Biochemist: The target is a CRM domain-containing protein from a Gammaproteobacteria bacterium: MHLSNADKKRFRTIGHKLNPVVIIAQKGLTENIRKEIERALTKQEVIKIKLITCSREDKKAMTEFICGKFGAQCIQSIGHMILLYRSSQKAEPRSS

The starting minibinder is: SPLEEYEELERRQQSLMFEFFLRLEDRFPDLEDEDLRDAVEEIVRRLRRLGVVEPAELRRVGEEFFAEAVERLAVLAAAKAAAQ

This is the structural model for those sequences.
Amino acid sequence: MHLSNADKKRFRTIGHKLNPVVIIAQKGLTENIRKEIERALTKQEVIKIKLITCSREDKKAMTEFICGKFGAQCIQSIGHMILLYRSSQKAEPRSS
Amino acid sequence: SPLEEYEELERRQQSLMFEFFLRLEDRFPDLEDEDLRDAVEEIVRRLRRLGVVEPAELRRVGEEFFAEAVERLAVLAAAKAAAQ
Repeated sequence: MHLSNADKKRFRTIGHKLNPVVIIAQKGLTENIRKEIERALTKQEVIKIKLITCSREDKKAMTEFICGKFGAQCIQSIGHMILLYRSSQKAEPRSS
Repeated sequence: SPLEEYEELERRQQSLMFEFFLRLEDRFPDLEDEDLRDAVEEIVRRLRRLGVVEPAELRRVGEEFFAEAVERLAVLAAAKAAAQ
């Protein structure tokens, strides 16, 4: 399911006000960081991550890796911050 | 502490980039995100090169650079519209 442009703009506005839930630096995606990201995405559809890398290429690669790992979509990438979106539909529907 | 001051400056610069991006997105809905992103990151690079660190000065000079970015993006938007 694709985000509409209106939804993306809305989530970016929400994301602007967020504090980053984790900082990812040279140690990469450690087990503790992975657990924190999953916990945050379980609570919130949009989270902010501070991502400190050596180059734009490294930032892009790490962002793609994180998105694939968590089933999330990157909806913003500016400076050292990225915003990730994941639909709450990842959990089983309660009605079943 | 000097570390706390650096972290605070970084937070203000990052917040400015997010804010400026949202304002540019509203003004130029037909421009690519990459063009808008490049513009806001350039604003902060200029602020860093000039050594702007005071919060009020960061806002004031940042707004001047934002106005310049709007002028440049308006030209790009007009050129893109003419090419379609």

Structural biologist: Every structure and binding outcome we discuss is computed rather than measured.

Biochemist: Rate the binder's Leu36Lys as positive, negative or null for affinity.

Structural biologist: Positive, by prediction, so it becomes the working design. Neither leucine nor lysine at this helix 2 position makes steady contact with the target, so the contacts don't explain the gain.

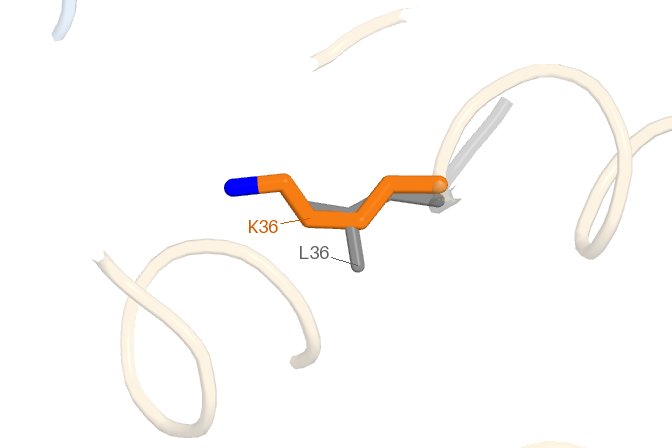
Leu36Lys, with the old side chain gray and the new one orange; target residues, blue elsewhere, are too distant to appear. Dashes in these pictures mark polar contacts in a single prediction; some don't hold up in repeat predictions, and the text doesn't count them.

Biochemist: Is Ser15Lys+Phe18Tyr+Asp38Ser better, worse or the same as the working design?

Structural biologist: Much worse, as modelled. On helix 1, Tyr18 keeps most of phenylalanine's packing but loses the target's Leu83, while Lys15, like serine, only grazes the target's His16. On helix 2, Ser38 gives up aspartate's salt bridge to the target's Arg56. Any of these could contribute.

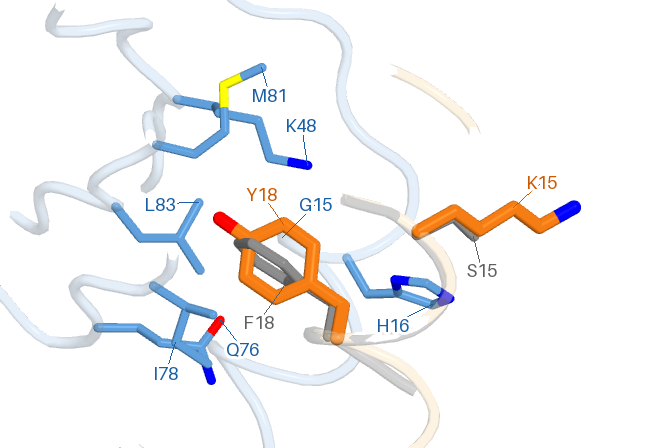
Phe18Tyr and Ser15Lys with target His16, Lys48, Met81 and Leu83.

Biochemist: How does Glu10Thr+Ser15Ala+Phe21Tyr alter the interaction?

Structural biologist: It is predicted to diminish greatly, and the binder has no reliable placement. Threonine cannot replace Glu10's salt bridge to the target's Lys50, and tyrosine adds a hydroxyl where Phe21 lies against the target's Arg12, Gln76 and Ile78. Ser15 had little contact to lose, but the effects can't be separated.

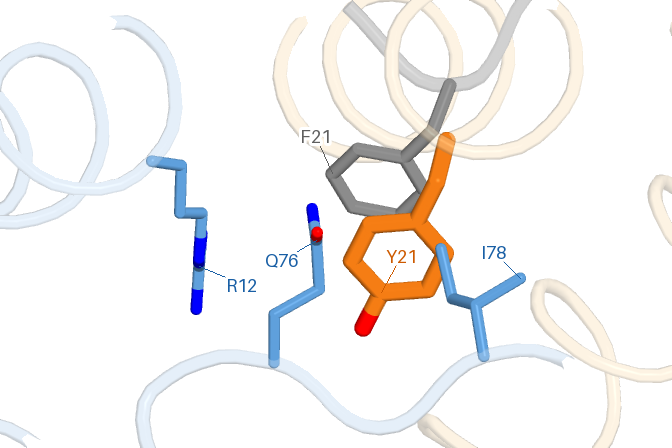
Phe21Tyr with target Arg12, Gln76 and Ile78.

Biochemist: How would you rate Gln14Met?

Structural biologist: Strongly negative for predicted affinity. Gln14, on helix 1, hydrogen-bonds to the target backbone at Ile78 and His80. Methionine rests against the target's Gly79 and Met81 without those bonds, and the binder's Val40 loses contact with Ile78. This stretch of backbone seems to need a polar partner.

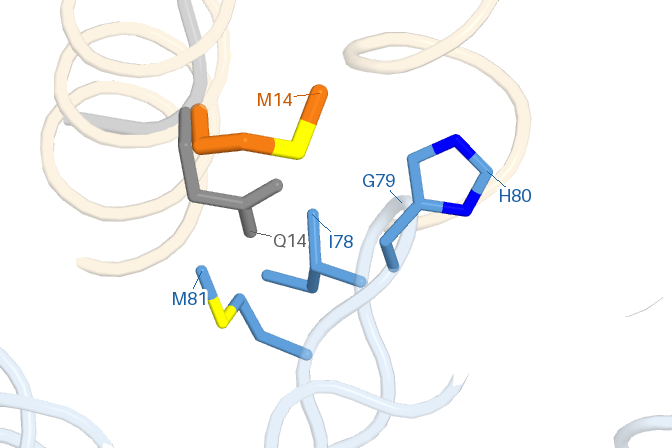
Gln14Met with target Ile78, Gly79, His80 and Met81.

Biochemist: Is Leu22Lys+Glu25Phe+Arg37Gln better, worse or the same?

Structural biologist: Far worse in the prediction, with no dependable binding position. Leu22 nestled against the target's Arg12, Thr13 and His16, Glu25 paired with Arg12, and Arg37 sat near that same arginine. Adding a lysine and removing an acid beside a basic patch plausibly hurts, though no substitution is tested alone.

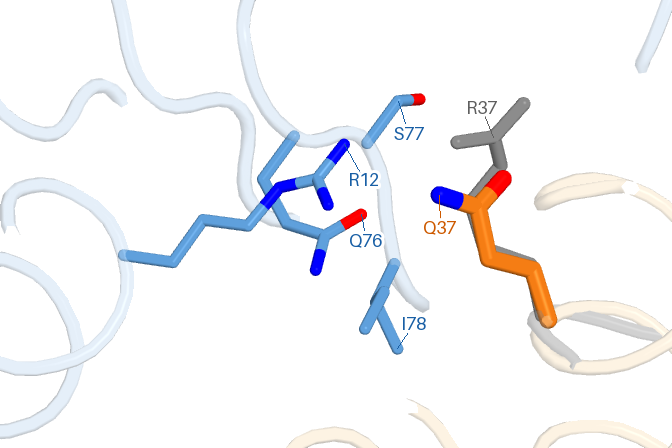
Arg37Gln overlaid on the working design's pose, with target Arg12, Ser77 and Ile78.

Biochemist: What does Gln14Met+Phe18Leu+Glu41Ile do to the interaction?

Structural biologist: The computed interaction falls sharply, and the docking is uncertain. Met14 was already costly alone. Leucine also shrinks Phe18's broad packing surface, and isoleucine cannot reproduce Glu41's salt bridge to the target's Arg56 or its hydrogen bond to the Gly79 backbone.

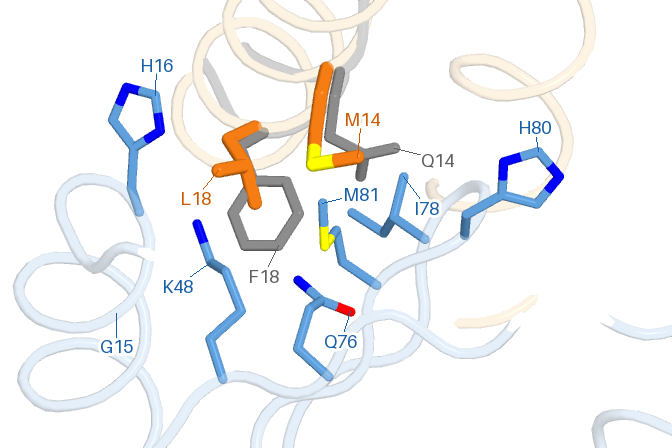
Phe18Leu and Gln14Met overlaid on the working design's pose, with target His16, Ile78, His80 and Met81.

Biochemist: Positive, negative or null for Glu19Lys?

Structural biologist: Very negative, the model suggests. Glu19, on helix 1, hardly reaches the target's His16. Lysine does lie against it, but the binder's Phe18, Phe21 and Leu22 lose contact with the target's Leu83, Gln76 and Thr13, respectively. The helix may sit less snugly.

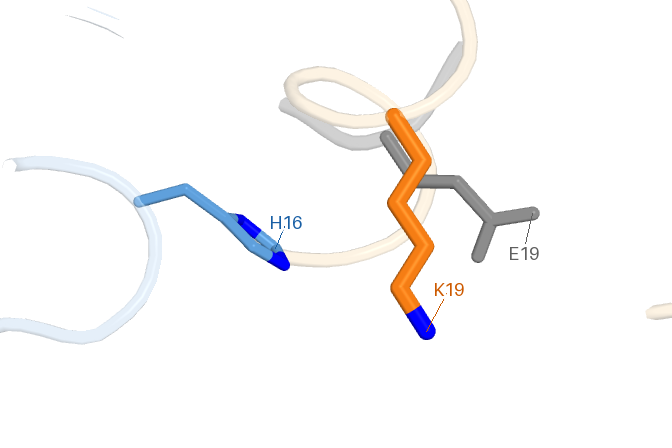
Glu19Lys with target His16.

Biochemist: How does Gln14Glu+Phe18Glu+Arg37Gln compare with the working design?

Structural biologist: Better, by prediction, and all three are carried forward. Glu18 trades broad aromatic packing for a salt bridge to the target's Lys48 and a hydrogen bond to His16. Glu14 keeps the bond to the target's His80 backbone, though not to Ile78. Gln37 removes a positive charge near the target's Arg12, bonds to the Ser77 backbone and touches Ile78. Better charge matching is a plausible reason, but the credit belongs to the set.

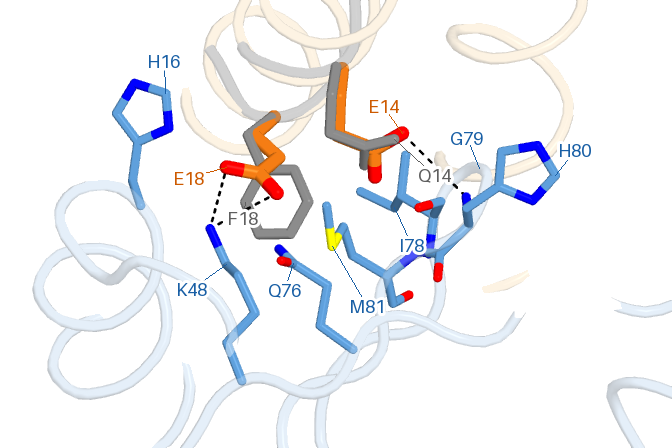
Phe18Glu and Gln14Glu with target His16, Lys48, Gly79 and His80.

Biochemist: How does Glu19Asp alter the interaction?

Structural biologist: It is expected to diminish greatly. Both acids only brush the target's His16, so the contacts don't explain this. With lysine and aspartate both faring poorly, charge alone can't be the reason; aspartate's weaker preference for helices may contribute.

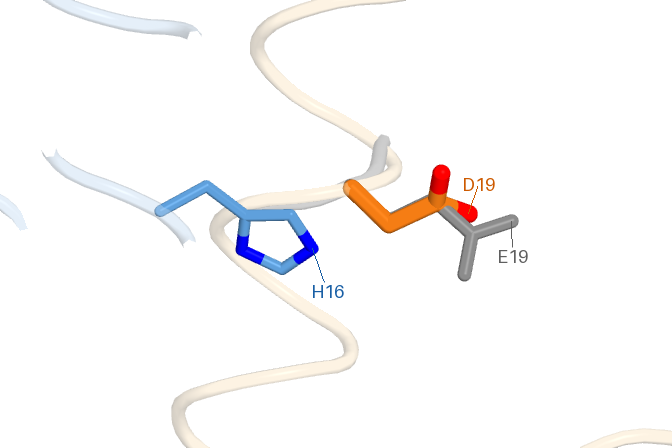
Glu19Asp with target His16.

Biochemist: Rate Glu14Tyr+Asp26Tyr+Gln37Leu.

Structural biologist: Strongly negative, as computed, with no trustworthy pose. Glu14 and Gln37 bonded to the target backbone, and Asp26 formed a salt bridge with the target's Lys9. Bulkier or greasier side chains probably suit these polar partners poorly, though their shares of the loss are unknown.

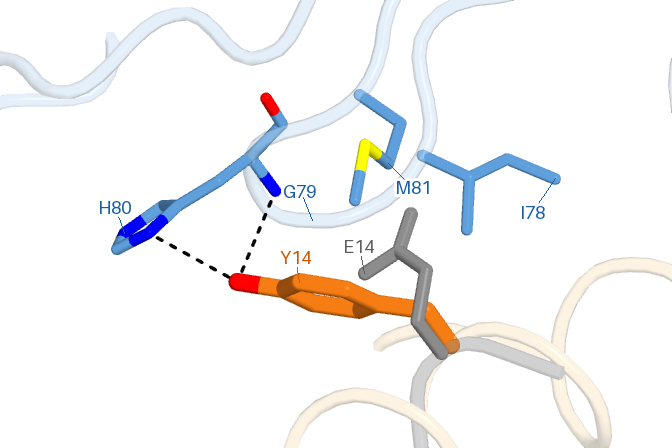
Glu14Tyr with target Ile78, Gly79, His80 and Met81.

Biochemist: Is Ser15Arg+Glu18Phe+Arg59Gln better, worse or the same?

Structural biologist: Worse, in the model. Phe18 regains broad packing, including the target's Met81 and Leu83, but gives up glutamate's polar bonds. The binder's Glu14 now pairs with the target's Lys48 and loses its bond to His80. Arg15 and Glu19 lean on the target's His16, while position 59, on helix 3, makes no steady contact either way. Extra packing apparently doesn't guarantee a gain.

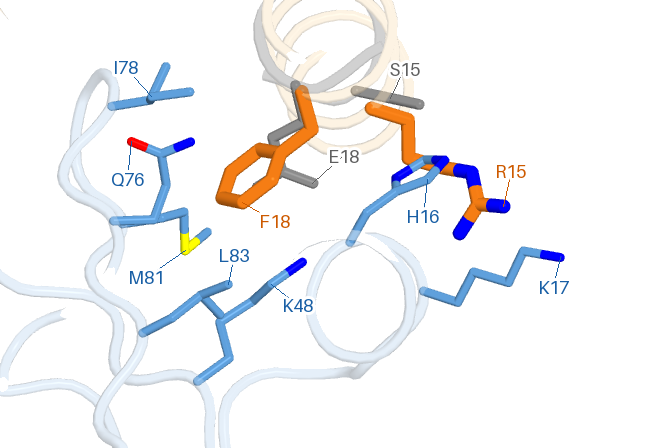
Glu18Phe and Ser15Arg with target His16, Lys48, Met81 and Leu83.

Biochemist: What does Glu14Lys do to the interaction?

Structural biologist: It greatly weakens the predicted interaction, leaving the binder's placement unresolved. Glutamate bonded to the target's His80 backbone. Lysine cannot accept a hydrogen bond, and its charge is probably unwelcome near the target's Lys50.

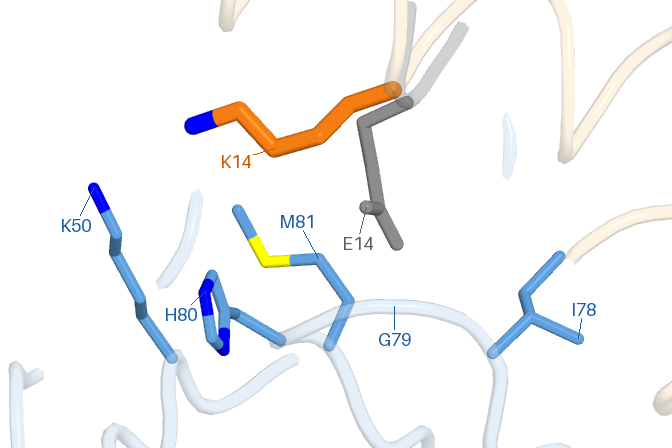
Glu14Lys with target Lys50, Gly79 and His80.

Biochemist: How would you rate Pro29Gly?

Structural biologist: Null, most likely: predicted binding is about the same, and proline stays. This loop residue only skims the target's Asn5, and glycine makes no steady contact, so little seems at stake.

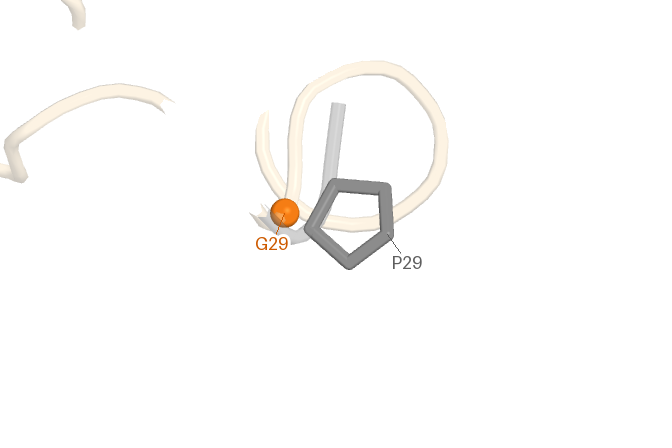
Pro29Gly, with no target residue near enough to draw.

Biochemist: And how does Glu14Phe compare with the working design?

Structural biologist: Much worse, by prediction. The ring meets the target's Met81, but the Gly79 contact and the His80 backbone bond disappear. As with methionine, hydrophobic contact seems a poor substitute for that bond.

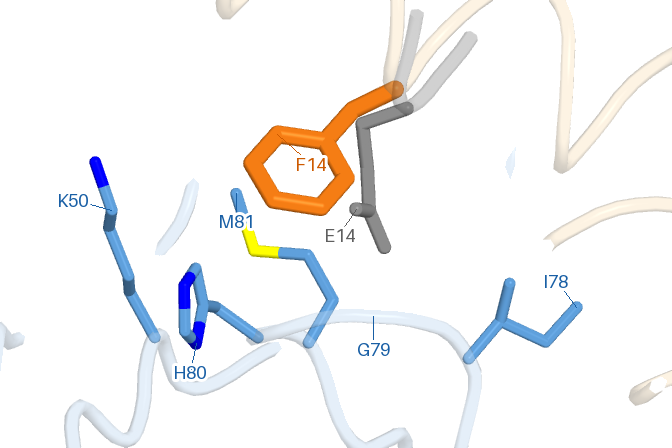
Glu14Phe with target Gly79, His80 and Met81.

Biochemist: How does Glu18Val alter the interaction?

Structural biologist: The modelled interaction is greatly diminished. Valine still touches the target's His16 but cannot bond to it or pair with Lys48. The binder's Leu22 also loses the target's Thr13 and His16, and Gln37 loses Ile78. Valine offers neither glutamate's charge nor phenylalanine's broad surface, which may explain the drop.

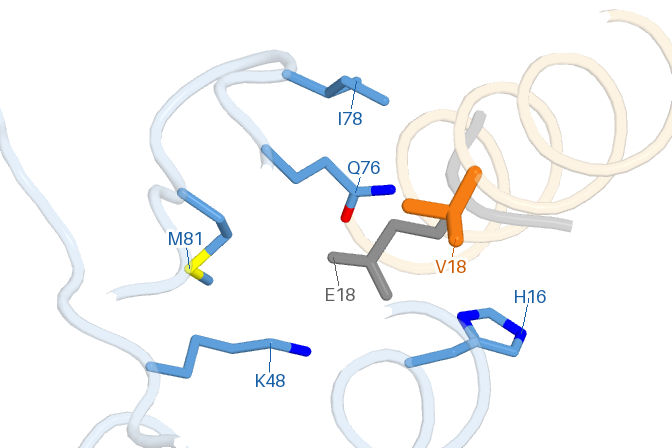
Glu18Val with target His16 and Lys48.

Biochemist: Positive, negative or null for Glu14Ser+Glu18Lys+Glu25Asp?

Structural biologist: Heavily negative, as predicted, with no convincing docked arrangement. Serine may be too short to reach the target's His80 backbone, Lys18 would bring a like charge toward the target's Lys48, and Asp25 shortens the acid that paired with its Arg12. None is isolated here.

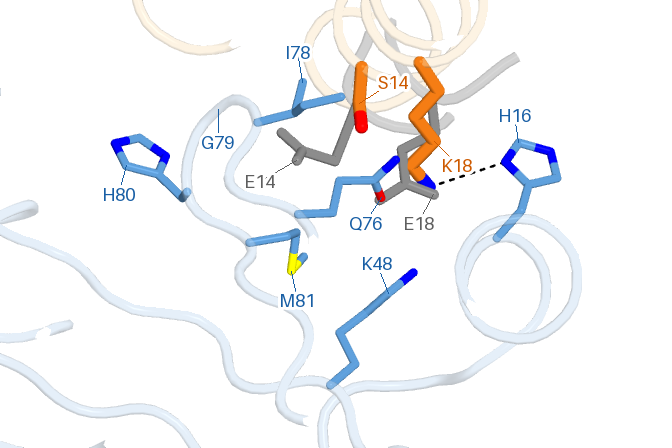
Glu18Lys and Glu14Ser with target His16, Lys48 and His80.

Biochemist: Is Met17Asn better, worse or the same?

Structural biologist: Far worse, as computed. Met17, on helix 1, presses against the target's Ile78. The shorter, polar asparagine scarcely reaches it, and the binder's Gln37 loses its Ile78 contact too. That isoleucine appears to need hydrophobic cover.

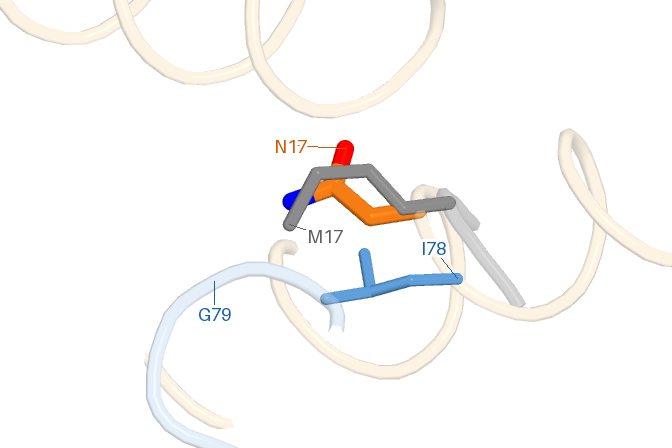
Met17Asn with target Ile78 and Gly79.

Biochemist: What does Glu18Pro do to the interaction?

Structural biologist: It is predicted to weaken severely, and no clear pose emerges. Proline cannot make glutamate's bonds to the target's His16 and Lys48. Lacking a backbone amide hydrogen, it may also distort helix 1.

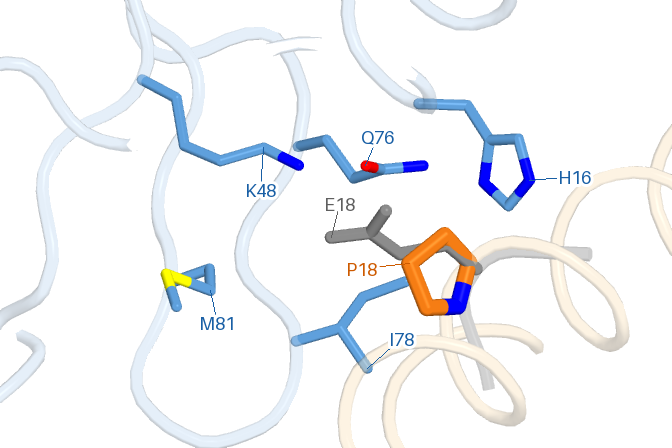
Glu18Pro with target His16 and Lys48.

Biochemist: Rate Glu14Asp+Glu25Ile+Asp38Glu.

Structural biologist: Strongly negative for expected affinity. Asp14 keeps the charge and touches the target's Met81, but loses the His80 bond, perhaps for lack of reach. Ile25 lies against the target's Arg12 without a salt bridge and loses Lys9. Glu38 preserves the pairing with the target's Arg56, so I suspect the other two, without proof.

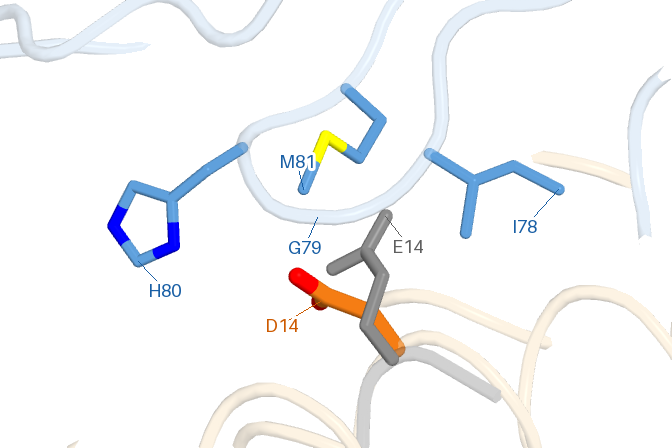
Glu14Asp with target Gly79, His80 and Met81.

Biochemist: Which design is best overall?

Structural biologist: The one carrying Gln14Glu+Phe18Glu+Leu36Lys+Arg37Gln. It is predicted to bind far better than the start, and its modelled interface is confident. Its sequence is: SPLEEYEELERRQESLMEEFFLRLEDRFPDLEDEDKQDAVEEIVRRLRRLGVVEPAELRRVGEEFFAEAVERLAVLAAAKAAAQ

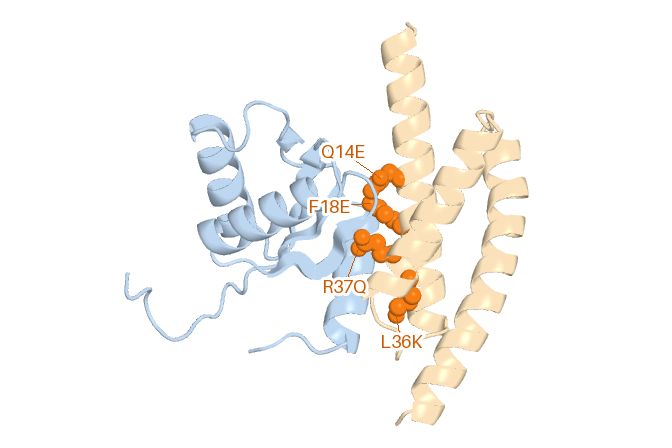
The final complex, with the target pale blue, the binder pale orange and side chains that differ from the start as orange spheres.

Biochemist: What does this target want from a binder?

Structural biologist: The predictions favor acids facing its basic side chains. The binder's Glu10 pairs with the target's Lys50, Glu18 with Lys48, Glu25 and Asp33 with Arg12, Asp26 with Lys9, and Asp38 and Glu41 with Arg56. They also favor hydrogen bonds to the target's backbone, from Glu14 to His80, Gln37 to Ser77 and Glu41 to Gly79. Hydrophobic side chains complete the fit, with the binder's Met17, Phe21 and Val40 covering the target's Ile78, and Leu22 against its Arg12, Thr13 and His16.

Single substitutions give the firmest evidence. In the binder, the predictions favor glutamate at 14, 18 and 19, methionine at 17 and lysine at 36, although contacts don't account well for 19 or 36. They argue against hydrophobic or positive side chains at 14, valine or proline at 18, a short polar residue at 17, and lysine or aspartate at 19.